# Design review: a minibinder for a DUF5675 domain-containing protein

The starting design is a helical minibinder of 66 residues that lies against strands and adjoining loops of its target, a DUF5675 domain-containing protein from a viral metagenome. All structures here are predicted, and every effect on binding is a computational judgment of the modelled interface rather than a measurement.

Target sequence: MNLVILNRYETSKFGTFSRLYTLSPNIFECFALELPWKGNQQNISCIPKDEYEVMFSYSPHFGRVYRVLNVPNRSNILIHSGNYGGDKSQGLISDTYGCILLGRKIGYLHNQKAILLSKFAISDFVKSLNEESFKLIINEVY

Starting binder: MSEEILKRIEEILAYLRKNLDEKDNPQQFERLERLRKKAKEGKMSKSDMELFGLFMQFEEFLKRQQ

Predicted starting complex, target first:
């Protein structure tokens, strides 16, 4: 079984920022961005910290992606490309309804904290896993 | 503290040698050997300590698969 660890280190109205690590089959590292925690509310919240099975999949919109399985009361939670994970109730931009975004860098776009070089990070991440399934462990290290 | 960290790295290496094929998993062994060297020399950085913590989680994960 392959292993990926996501360590959430900062959360705010701009989203939940993490370091992501592939430990098997290959070693890889990047940043991740999710929505703020809002009690696992559909379309509004990042998903609960837990362990999940994750499978390679295809999205008509995003192409090659990973799908996080068996998230309580959520469906279609993906790992895909995007730049923003901001709290929409505070007027901030978001590219996600609960999915995990990856990027090579943290920075700013249009005066909002964002994740950058996202398509490159997704490509590298998918390659590091050989398109194979994995266990995802989400930790909080605040 | 450095001696305890080195002992743990060596235990993880021994466990991985028994439970993973090094030919199929070269990156994990390469990174652990570098951590072992840095721990021996007392040169573990903050990022090295983070990676050490990740390998402890990896060992625990593999043990649960057994």
């Amino acid at each position: 079984m392959n292993l990926v660890i996501l360590n959430r280190y900062e959360t705010s109205k701009f989203g939940t920022f993490s370091r992501l690590y592939t430990l098997s089959p290959n070693i890889f590292e990047c940043f991740a961005l999710e929505l703020p925690w809002k009690g696992n509310q559909q379309n509004i919240s990042c998903i609960p910290k837990d362990e999940y099975e994750v499978m390679f999949s295809y999205s008509p919109h995003f192409g090659r992606v990973y799908r996080v399985l068996n998230v309580p009361n959520r469906s279609n939670i993906l790992i895909h490309s995007g730049n923003y994970g901001g709290d929409k109730s505070q007027g901030l931009i978001s590219d996600t309804y609960g999915c995990i975004l990856l990027g090579r860098k943290i920075g700013y776009l249009h005066n909002q904290k964002a994740i950058l070089l996202s398509k490159f990070a997704i490509s590298d991440f998918v390659k590091s896993l050989n398109e194979e399934s994995f266990k995802l462990i989400i930790n909080e290290v605040y | 503290m450095s001696e305890e960290i080195l002992k743990r790295i060596e235990e993880i290496l021994a466990y991985l040698r028994k439970n993973l094929d090094e030919k199929d998993n070269p990156q994990q062994f390469e990174r652990l050997e570098r951590l072992r060297k840095k721990a021996k020399e007392g040169k573990m950085s903050k990022s090295d300590m983070e990676l050490f913590g990740l390998f402890m989680q990896f060992e625990e994960f593999l043990k649960r698969q057994q």

The binder's third helix supplies most of the interface. Its Leu54, Phe58 and Phe61 cover a largely hydrophobic target surface that includes Leu3, Ile5, Tyr21 and Leu23. On the same helix, Gln57 hydrogen-bonds to target Asn139, and Arg64 forms a salt bridge with target Glu51. From the binder's second helix, Gln27, Gln28 and Arg31 meet the target loop spanning Pro25 to Ile27.

Each variant is made from the parent, meaning the best design so far, and is compared with it.

## Phe58→Ile and Phe61→Glu

Binder Phe58 rests against target Leu3, Leu23 and Ser24, and binder Phe61 against target Met1, Leu3 and Lys135. For predicted binding, swapping them for isoleucine and glutamate is very harmful.

The variant cannot be placed reliably on the target. Removing both rings and putting a charge near Leu3 probably undermines the hydrophobic contact, though the two effects cannot be separated. The starting design remains the parent.

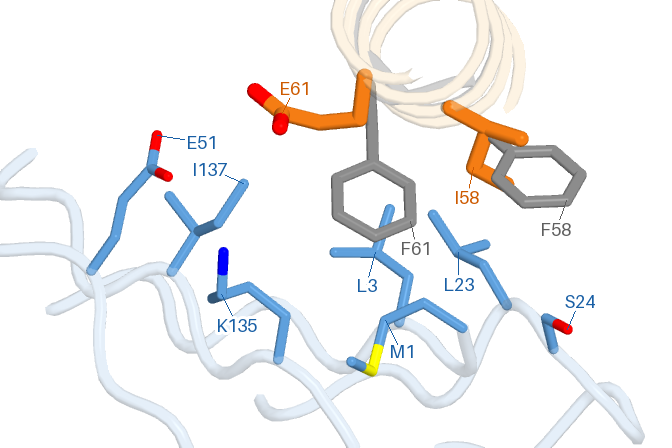
Phe58→Ile and Phe61→Glu are overlaid on the parent's pose near target Leu3, Leu23 and Lys135, with old side chains gray, new ones orange and target residues blue. In every panel, a dashed line is a polar contact in that particular model; the discussion ignores those that don't recur across predictions.

## Leu54→Met and Gln65→Ala

Binder Leu54 contacts target Ile5, Tyr21 and Leu23, while binder Gln65 only grazes target Met1. With methionine and alanine in their places, the computed result is a large loss relative to the parent.

Met54 reaches the same target residues, and Ala65 has no lasting contact. These small differences do not explain the loss.

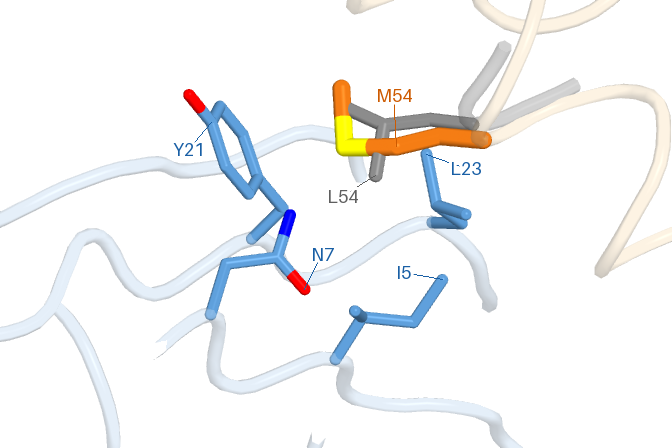
Leu54→Met is shown with target Ile5, Asn7, Tyr21 and Leu23.

## Ser47→Leu and Leu51→Arg

Two residues on the binder's third helix, Ser47 and Leu51, neither in steady contact with the target, become leucine and arginine. The predicted outcome is an improvement, and this variant becomes the parent.

Arg51 forms a salt bridge with target Glu29, and Leu47 brushes target Arg19 and Tyr21. Binder Arg31 leaves target Ile27 to pair with Glu29 too, while binder Glu50 gains a hydrogen bond to target Asn7. The added polar contacts plausibly account for the gain, but neither swap can be credited alone.

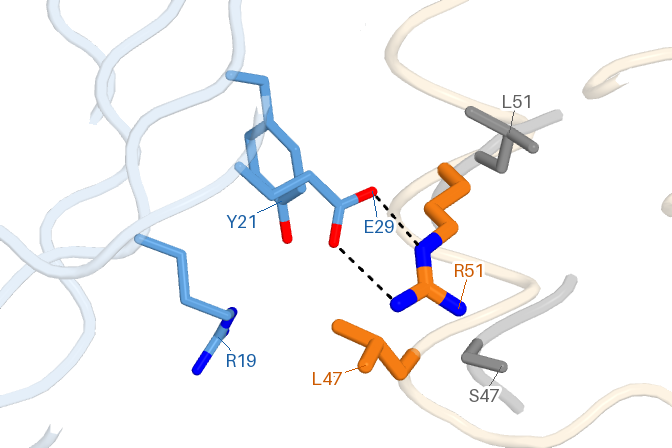
Ser47→Leu and Leu51→Arg appear beside target Arg19, Tyr21 and Glu29.

## Glu50→Met

In the new parent, binder Glu50 lies against target Asn7 and Tyr21, hydrogen-bonds to both, and forms a salt bridge with target Arg19. Replacing it with methionine is highly detrimental to modelled binding.

Met50 keeps only the contact with Tyr21. Methionine has similar reach but no charge and little capacity for hydrogen bonding, so this single swap suggests that the carboxylate is what matters.

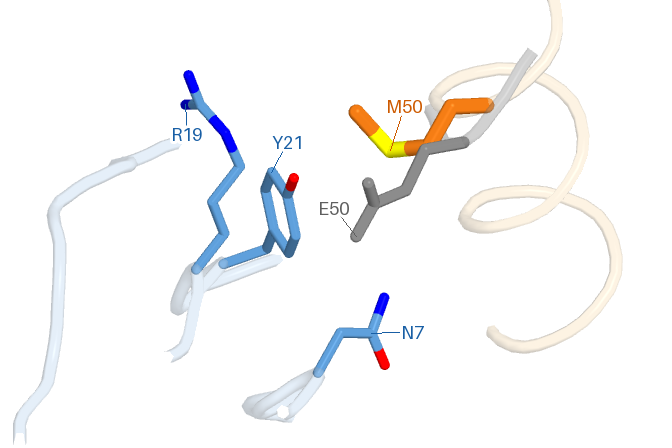
Glu50→Met is drawn with target Asn7, Arg19 and Tyr21.

## Tyr15→Phe

Tyr15, on the binder's first helix, has no regular partner on the target. Predicted binding for the phenylalanine variant is about level with the parent.

Phe15 also stays clear of the target, which probably explains why losing the hydroxyl matters little. The swap is not kept.

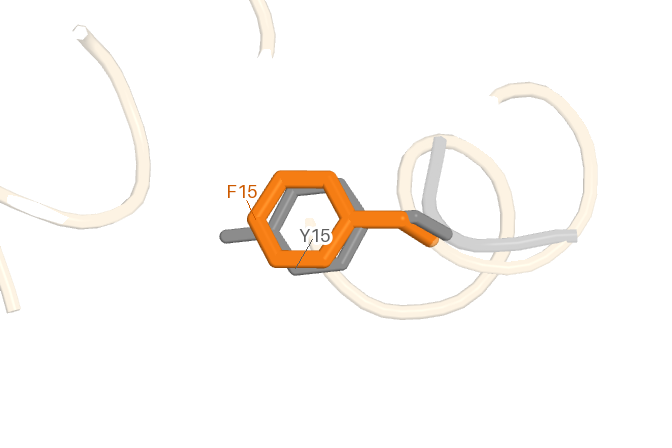
Tyr15→Phe is shown with no target residue near enough to draw.

## Leu54→Lys and Phe61→Trp

Lysine replaces binder Leu54, which touches target Ile5, Tyr21 and Leu23, and tryptophan replaces binder Phe61, which in this parent touches target Met1, Asn2, Leu3 and Lys135. The computed outcome is a steep decline.

No dependable binding pose emerges. A charge against hydrophobic side chains could be responsible, as could the larger ring, or both.

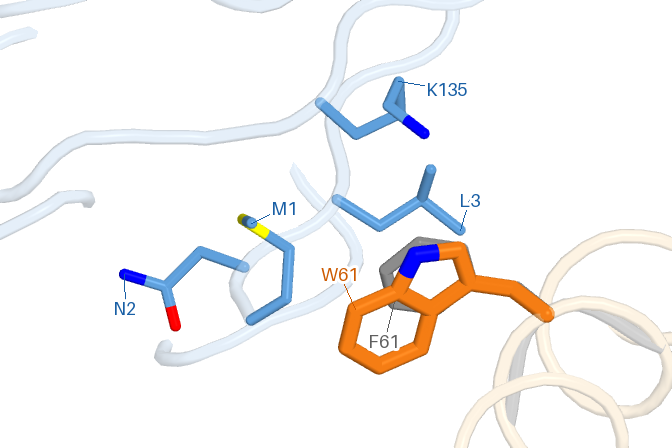
Phe61→Trp is overlaid on the parent's pose beside target Met1, Asn2, Leu3 and Lys135.

## Gln28→Leu

Binder Gln28 hydrogen-bonds to the target backbone at Leu23 and Pro25 and leans on target Ile27. A swap to leucine is predicted to do great harm to binding.

Leu28 touches target Leu23, but its side chain cannot form hydrogen bonds. Binder Asn25 gains a hydrogen bond to target Ser24, and binder Arg31 returns to target Ile27. Meanwhile, binder Glu50 loses its salt bridge to target Arg19, and binder Leu54 loses contact with target Leu23. The glutamine's backbone bonds appear to help position the whole binder.

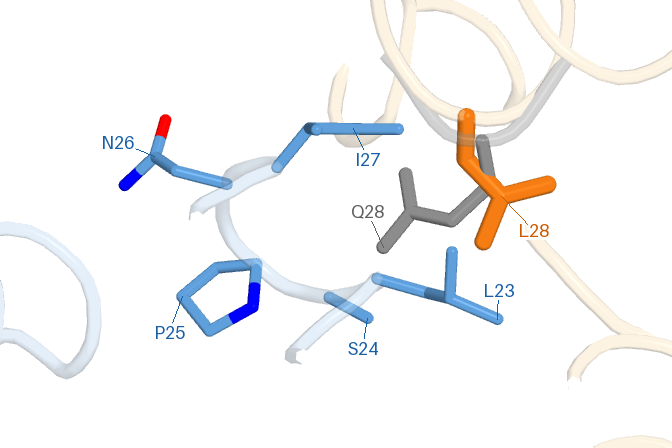
Gln28→Leu is shown along the target segment from Leu23 to Ile27.

## Gln57→Tyr and Phe58→Trp

Binder Gln57 contacts target Ile5 and hydrogen-bonds to target Asn139, while its neighbor Phe58 covers target Leu3, Leu23 and Ser24. Enlarging them to tyrosine and tryptophan gives a large predicted loss against the parent.

Both new residues keep those contacts, and Tyr57 adds target Ile137. On the binder's second helix, Arg31 gains target Ile27, Gln28 loses it, and Gln27 loses target Asn26. The extra bulk may shift how the binder sits, although the contacts give no clear cause for so large a loss.

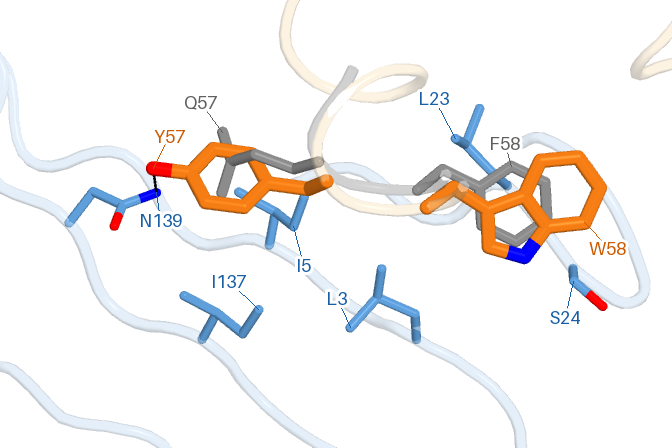
Gln57→Tyr and Phe58→Trp appear with target Leu3, Ile5, Leu23, Ser24, Ile137 and Asn139.

## Phe58→Leu and Arg64→His

Binder Phe58, over target Leu3, Leu23 and Ser24, becomes leucine, and binder Arg64, paired with target Glu51, becomes histidine. Modelled binding declines sharply.

Leu58 reaches only Leu3, His64 makes no stable contact, and binder Gln27 slips off target Asn26. Reduced hydrophobic coverage and the missing salt bridge may both contribute.

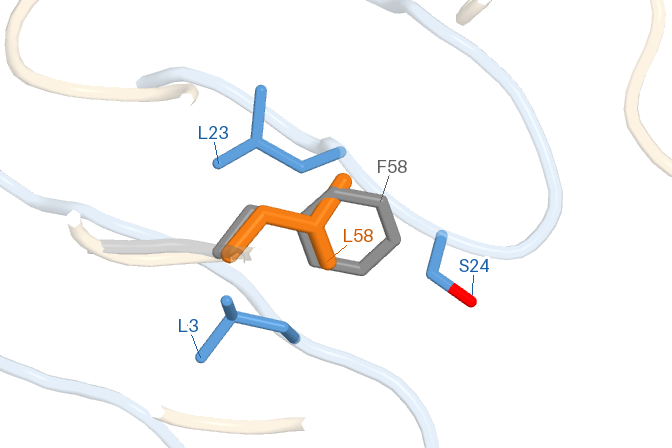
Phe58→Leu is shown against target Leu3, Leu23 and Ser24.

## Lys18→Asn and Phe58→Leu

The same leucine swap at binder Phe58 now comes with asparagine in place of Lys18, a first-helix residue with no steady hold on the target. For computed binding, the pair is very damaging.

Asn18 remains off the interface, and Leu58 again keeps target Leu3 while losing Leu23 and Ser24. With binder Arg64 intact this time, the missing ring is the likelier cause, though an effect of Asn18 on the binder's helix is not excluded.

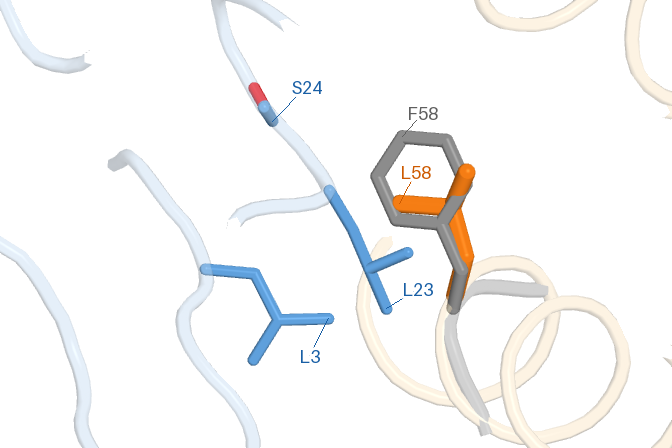
This variant's Phe58→Leu swap is drawn with target Leu3, Leu23 and Ser24.

## Asn25→Tyr and Phe58→Lys

Asn25, in a binder loop, lightly touches target Pro25, and binder Phe58 spans target Leu3, Leu23 and Ser24. The variant carrying tyrosine and lysine at these positions is predicted to fall far below the parent.

Tyr25 settles against Pro25. Lys58 contacts Leu23 and hydrogen-bonds to its backbone, but gives up Leu3 and Ser24. Binder Arg31 regains target Ile27, while binder Gln28 loses its bond to the Pro25 backbone. The new contacts seem a poor trade for that bond and the ring's coverage.

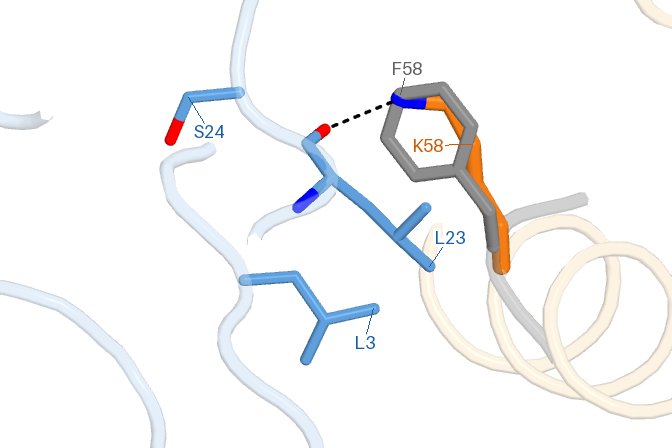
Phe58→Lys appears beside target Leu3, Leu23 and Ser24.

## Glu50→Asp and Phe55→Thr

Binder Glu50, the partner of target Asn7, Arg19 and Tyr21, is shortened to aspartate, and binder Phe55, which skims target Leu23 and Ile27, becomes threonine. The expected outcome for binding is a severe decline.

The variant's position on the target is uncertain. Aspartate keeps the charge but may not reach the same partners, while threonine removes a ring and is less suited to a helix. Either could be responsible.

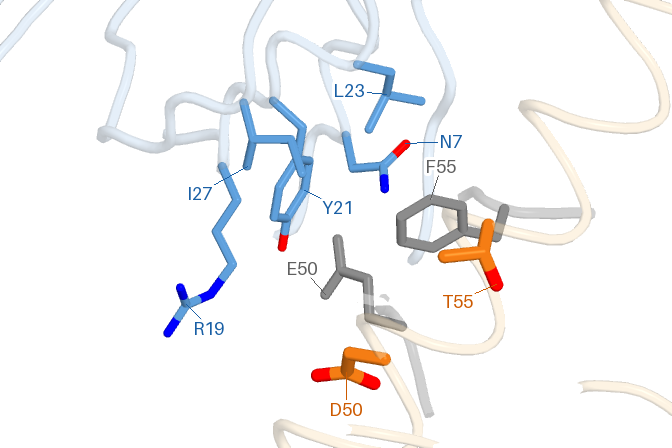
Glu50→Asp and Phe55→Thr are shown with target Asn7, Arg19, Tyr21, Leu23 and Ile27.

## Phe61→Trp and Gln65→Lys

Binder Phe61 meets target Met1, Asn2, Leu3 and Lys135, and binder Gln65 just reaches Met1. Swapping them for tryptophan and lysine is strongly unfavorable for predicted binding.

Trp61 loses Lys135 but keeps the other contacts, and Lys65 stays peripheral. The larger ring may fit this site less well than phenylalanine, though the added charge could also play a part.

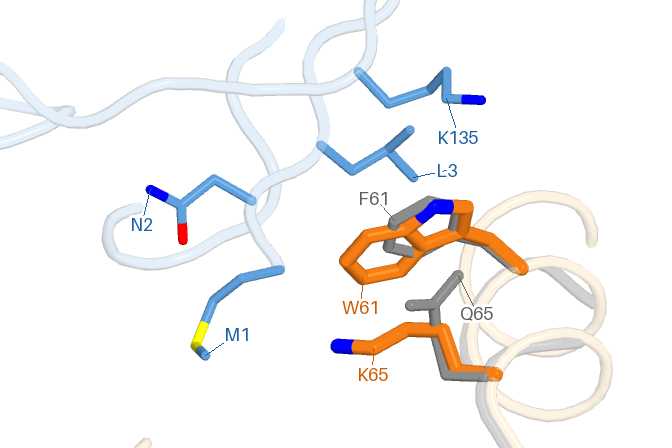
Phe61→Trp and Gln65→Lys are drawn with target Met1, Asn2, Leu3 and Lys135.

## Gln28→Phe and Phe61→Trp

Phenylalanine replaces binder Gln28, which bonds to the target backbone at Leu23 and Pro25, and tryptophan again replaces binder Phe61 beside the target's N-terminus. The computed result is a major loss relative to the parent.

No trustworthy arrangement of the complex is found. Phenylalanine, like leucine, cannot supply the glutamine's hydrogen bonds, and the tryptophan may add to the problem.

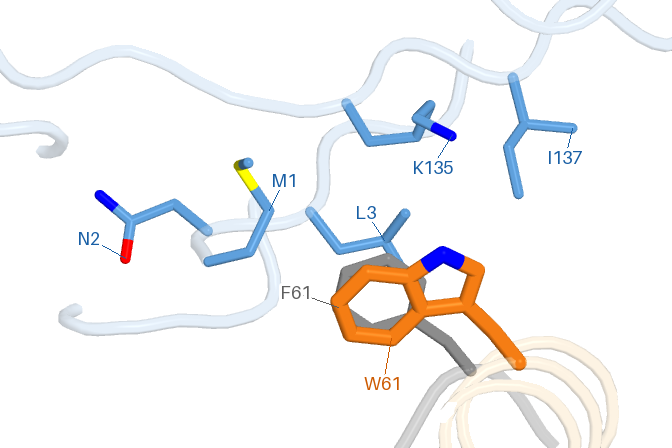
Phe61→Trp appears with target Met1, Asn2, Leu3, Lys135 and Ile137.

## Leu54→Asn

Binder Leu54, seated against target Ile5, Tyr21 and Leu23, is changed to asparagine. Predicted binding improves, and this variant becomes the parent.

Asn54 keeps those contacts and adds a hydrogen bond to target Asn7. The position lies where the hydrophobic patch meets polar residues, and an amide of about leucine's size can apparently serve both. The earlier methionine and lysine are longer and more flexible, which may suit the space less well, though each came with a second swap.

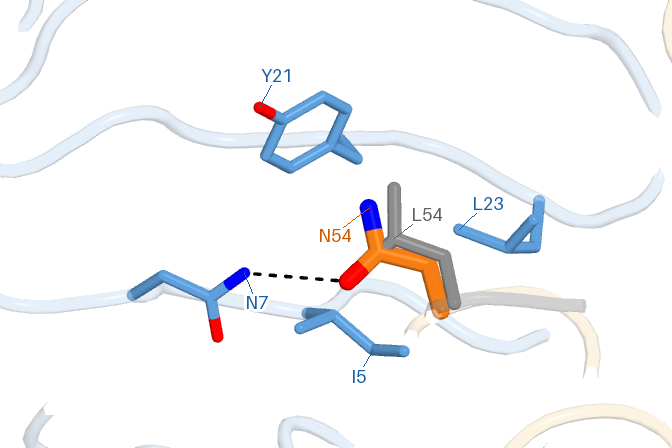
Leu54→Asn is shown among target Ile5, Asn7, Tyr21 and Leu23.

## Gln28→Leu and Arg51→His

Binder Gln28 still bonds to the target backbone at Leu23 and Pro25, and binder Arg51 pairs with target Glu29. For modelled binding, replacing them with leucine and histidine is harmful.

Leu28 touches target Leu23 and His51 touches target Tyr21, but the backbone bonds and that salt bridge are gone. Binder Asn25, Arg31 and Leu47 gain contacts with target Ser24, Ile27 and Arg19, respectively, while binder Gln27, Asn54 and Gln57 lose theirs with target Asn26, Leu23 and Ile5. As with Gln28→Leu alone, the binder seems to shift, so the histidine's share of the loss is unclear.

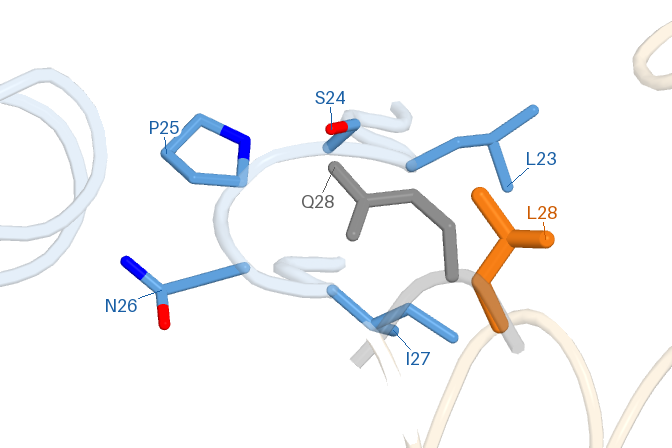
Gln28→Leu is drawn beside target Leu23, Ser24, Pro25, Asn26 and Ile27.

## Arg31→Glu

Binder Arg31 forms a salt bridge with target Glu29, and a swap to glutamate reverses its charge. The predicted result for binding is rough parity with the parent.

Glu31 sits close to the like-charged Glu29, and binder Leu47 gains contact with target Arg19. The Arg31 bridge seems to contribute little, perhaps because binder Arg51 also pairs with Glu29. The swap is not carried forward.

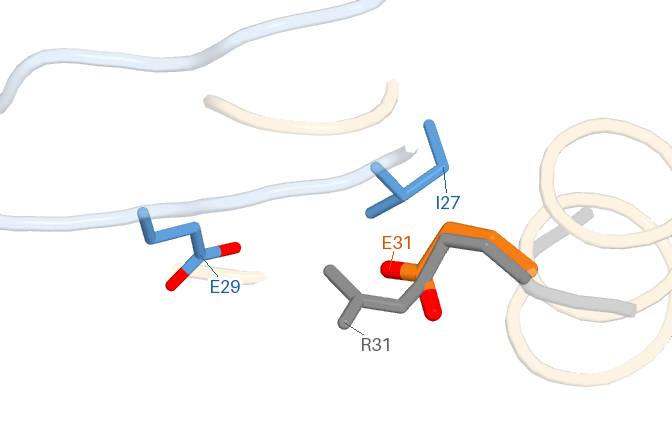
Arg31→Glu appears with target Ile27 and Glu29.

## The design with Ser47→Leu, Leu51→Arg and Leu54→Asn

The best design overall carries these three swaps. Its predicted binding is far better than that of the starting design, and its interface is modelled with confidence.

Final binder: MSEEILKRIEEILAYLRKNLDEKDNPQQFERLERLRKKAKEGKMSKLDMERFGNFMQFEEFLKRQQ

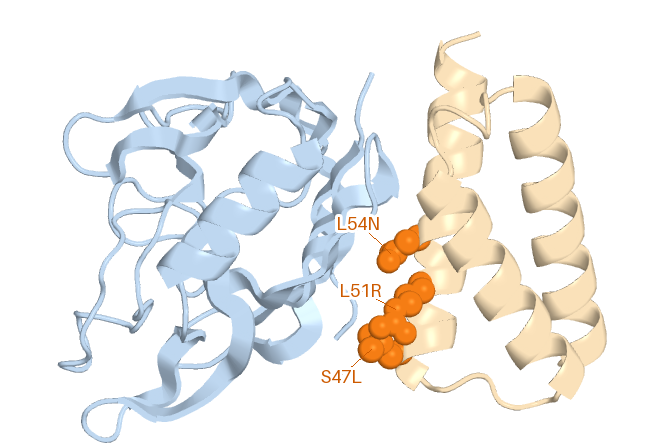
The final complex is shown with the target pale blue, the binder pale orange and the side chains that differ from the start as orange spheres.

## What this target wants from a binder

The predictions favor phenylalanine at binder positions 58 and 61, covering the target surface around Leu3, Leu23 and the N-terminus. Every variant with a smaller, larger or charged residue at either position fares far worse, although all carry two swaps.

They also favor well-placed polar groups around that patch. The clearest evidence, from single swaps, supports binder Gln28 bonding to the target backbone, Glu50 engaging target Asn7, Arg19 and Tyr21, and a compact Asn54 reaching target Asn7. Binder Arg51, facing target Glu29, is favored together with Leu47. Binder Gln27, Phe55, Gln57 and Arg64 also contact the target, but none is tested alone, while positions 15 and 31 each tolerate the one swap tried.

The predictions argue against trading the hydrogen bonds at binder positions 28 and 50 for hydrophobic contact and, less directly, against long side chains at 54 or added bulk at 57, 58 and 61.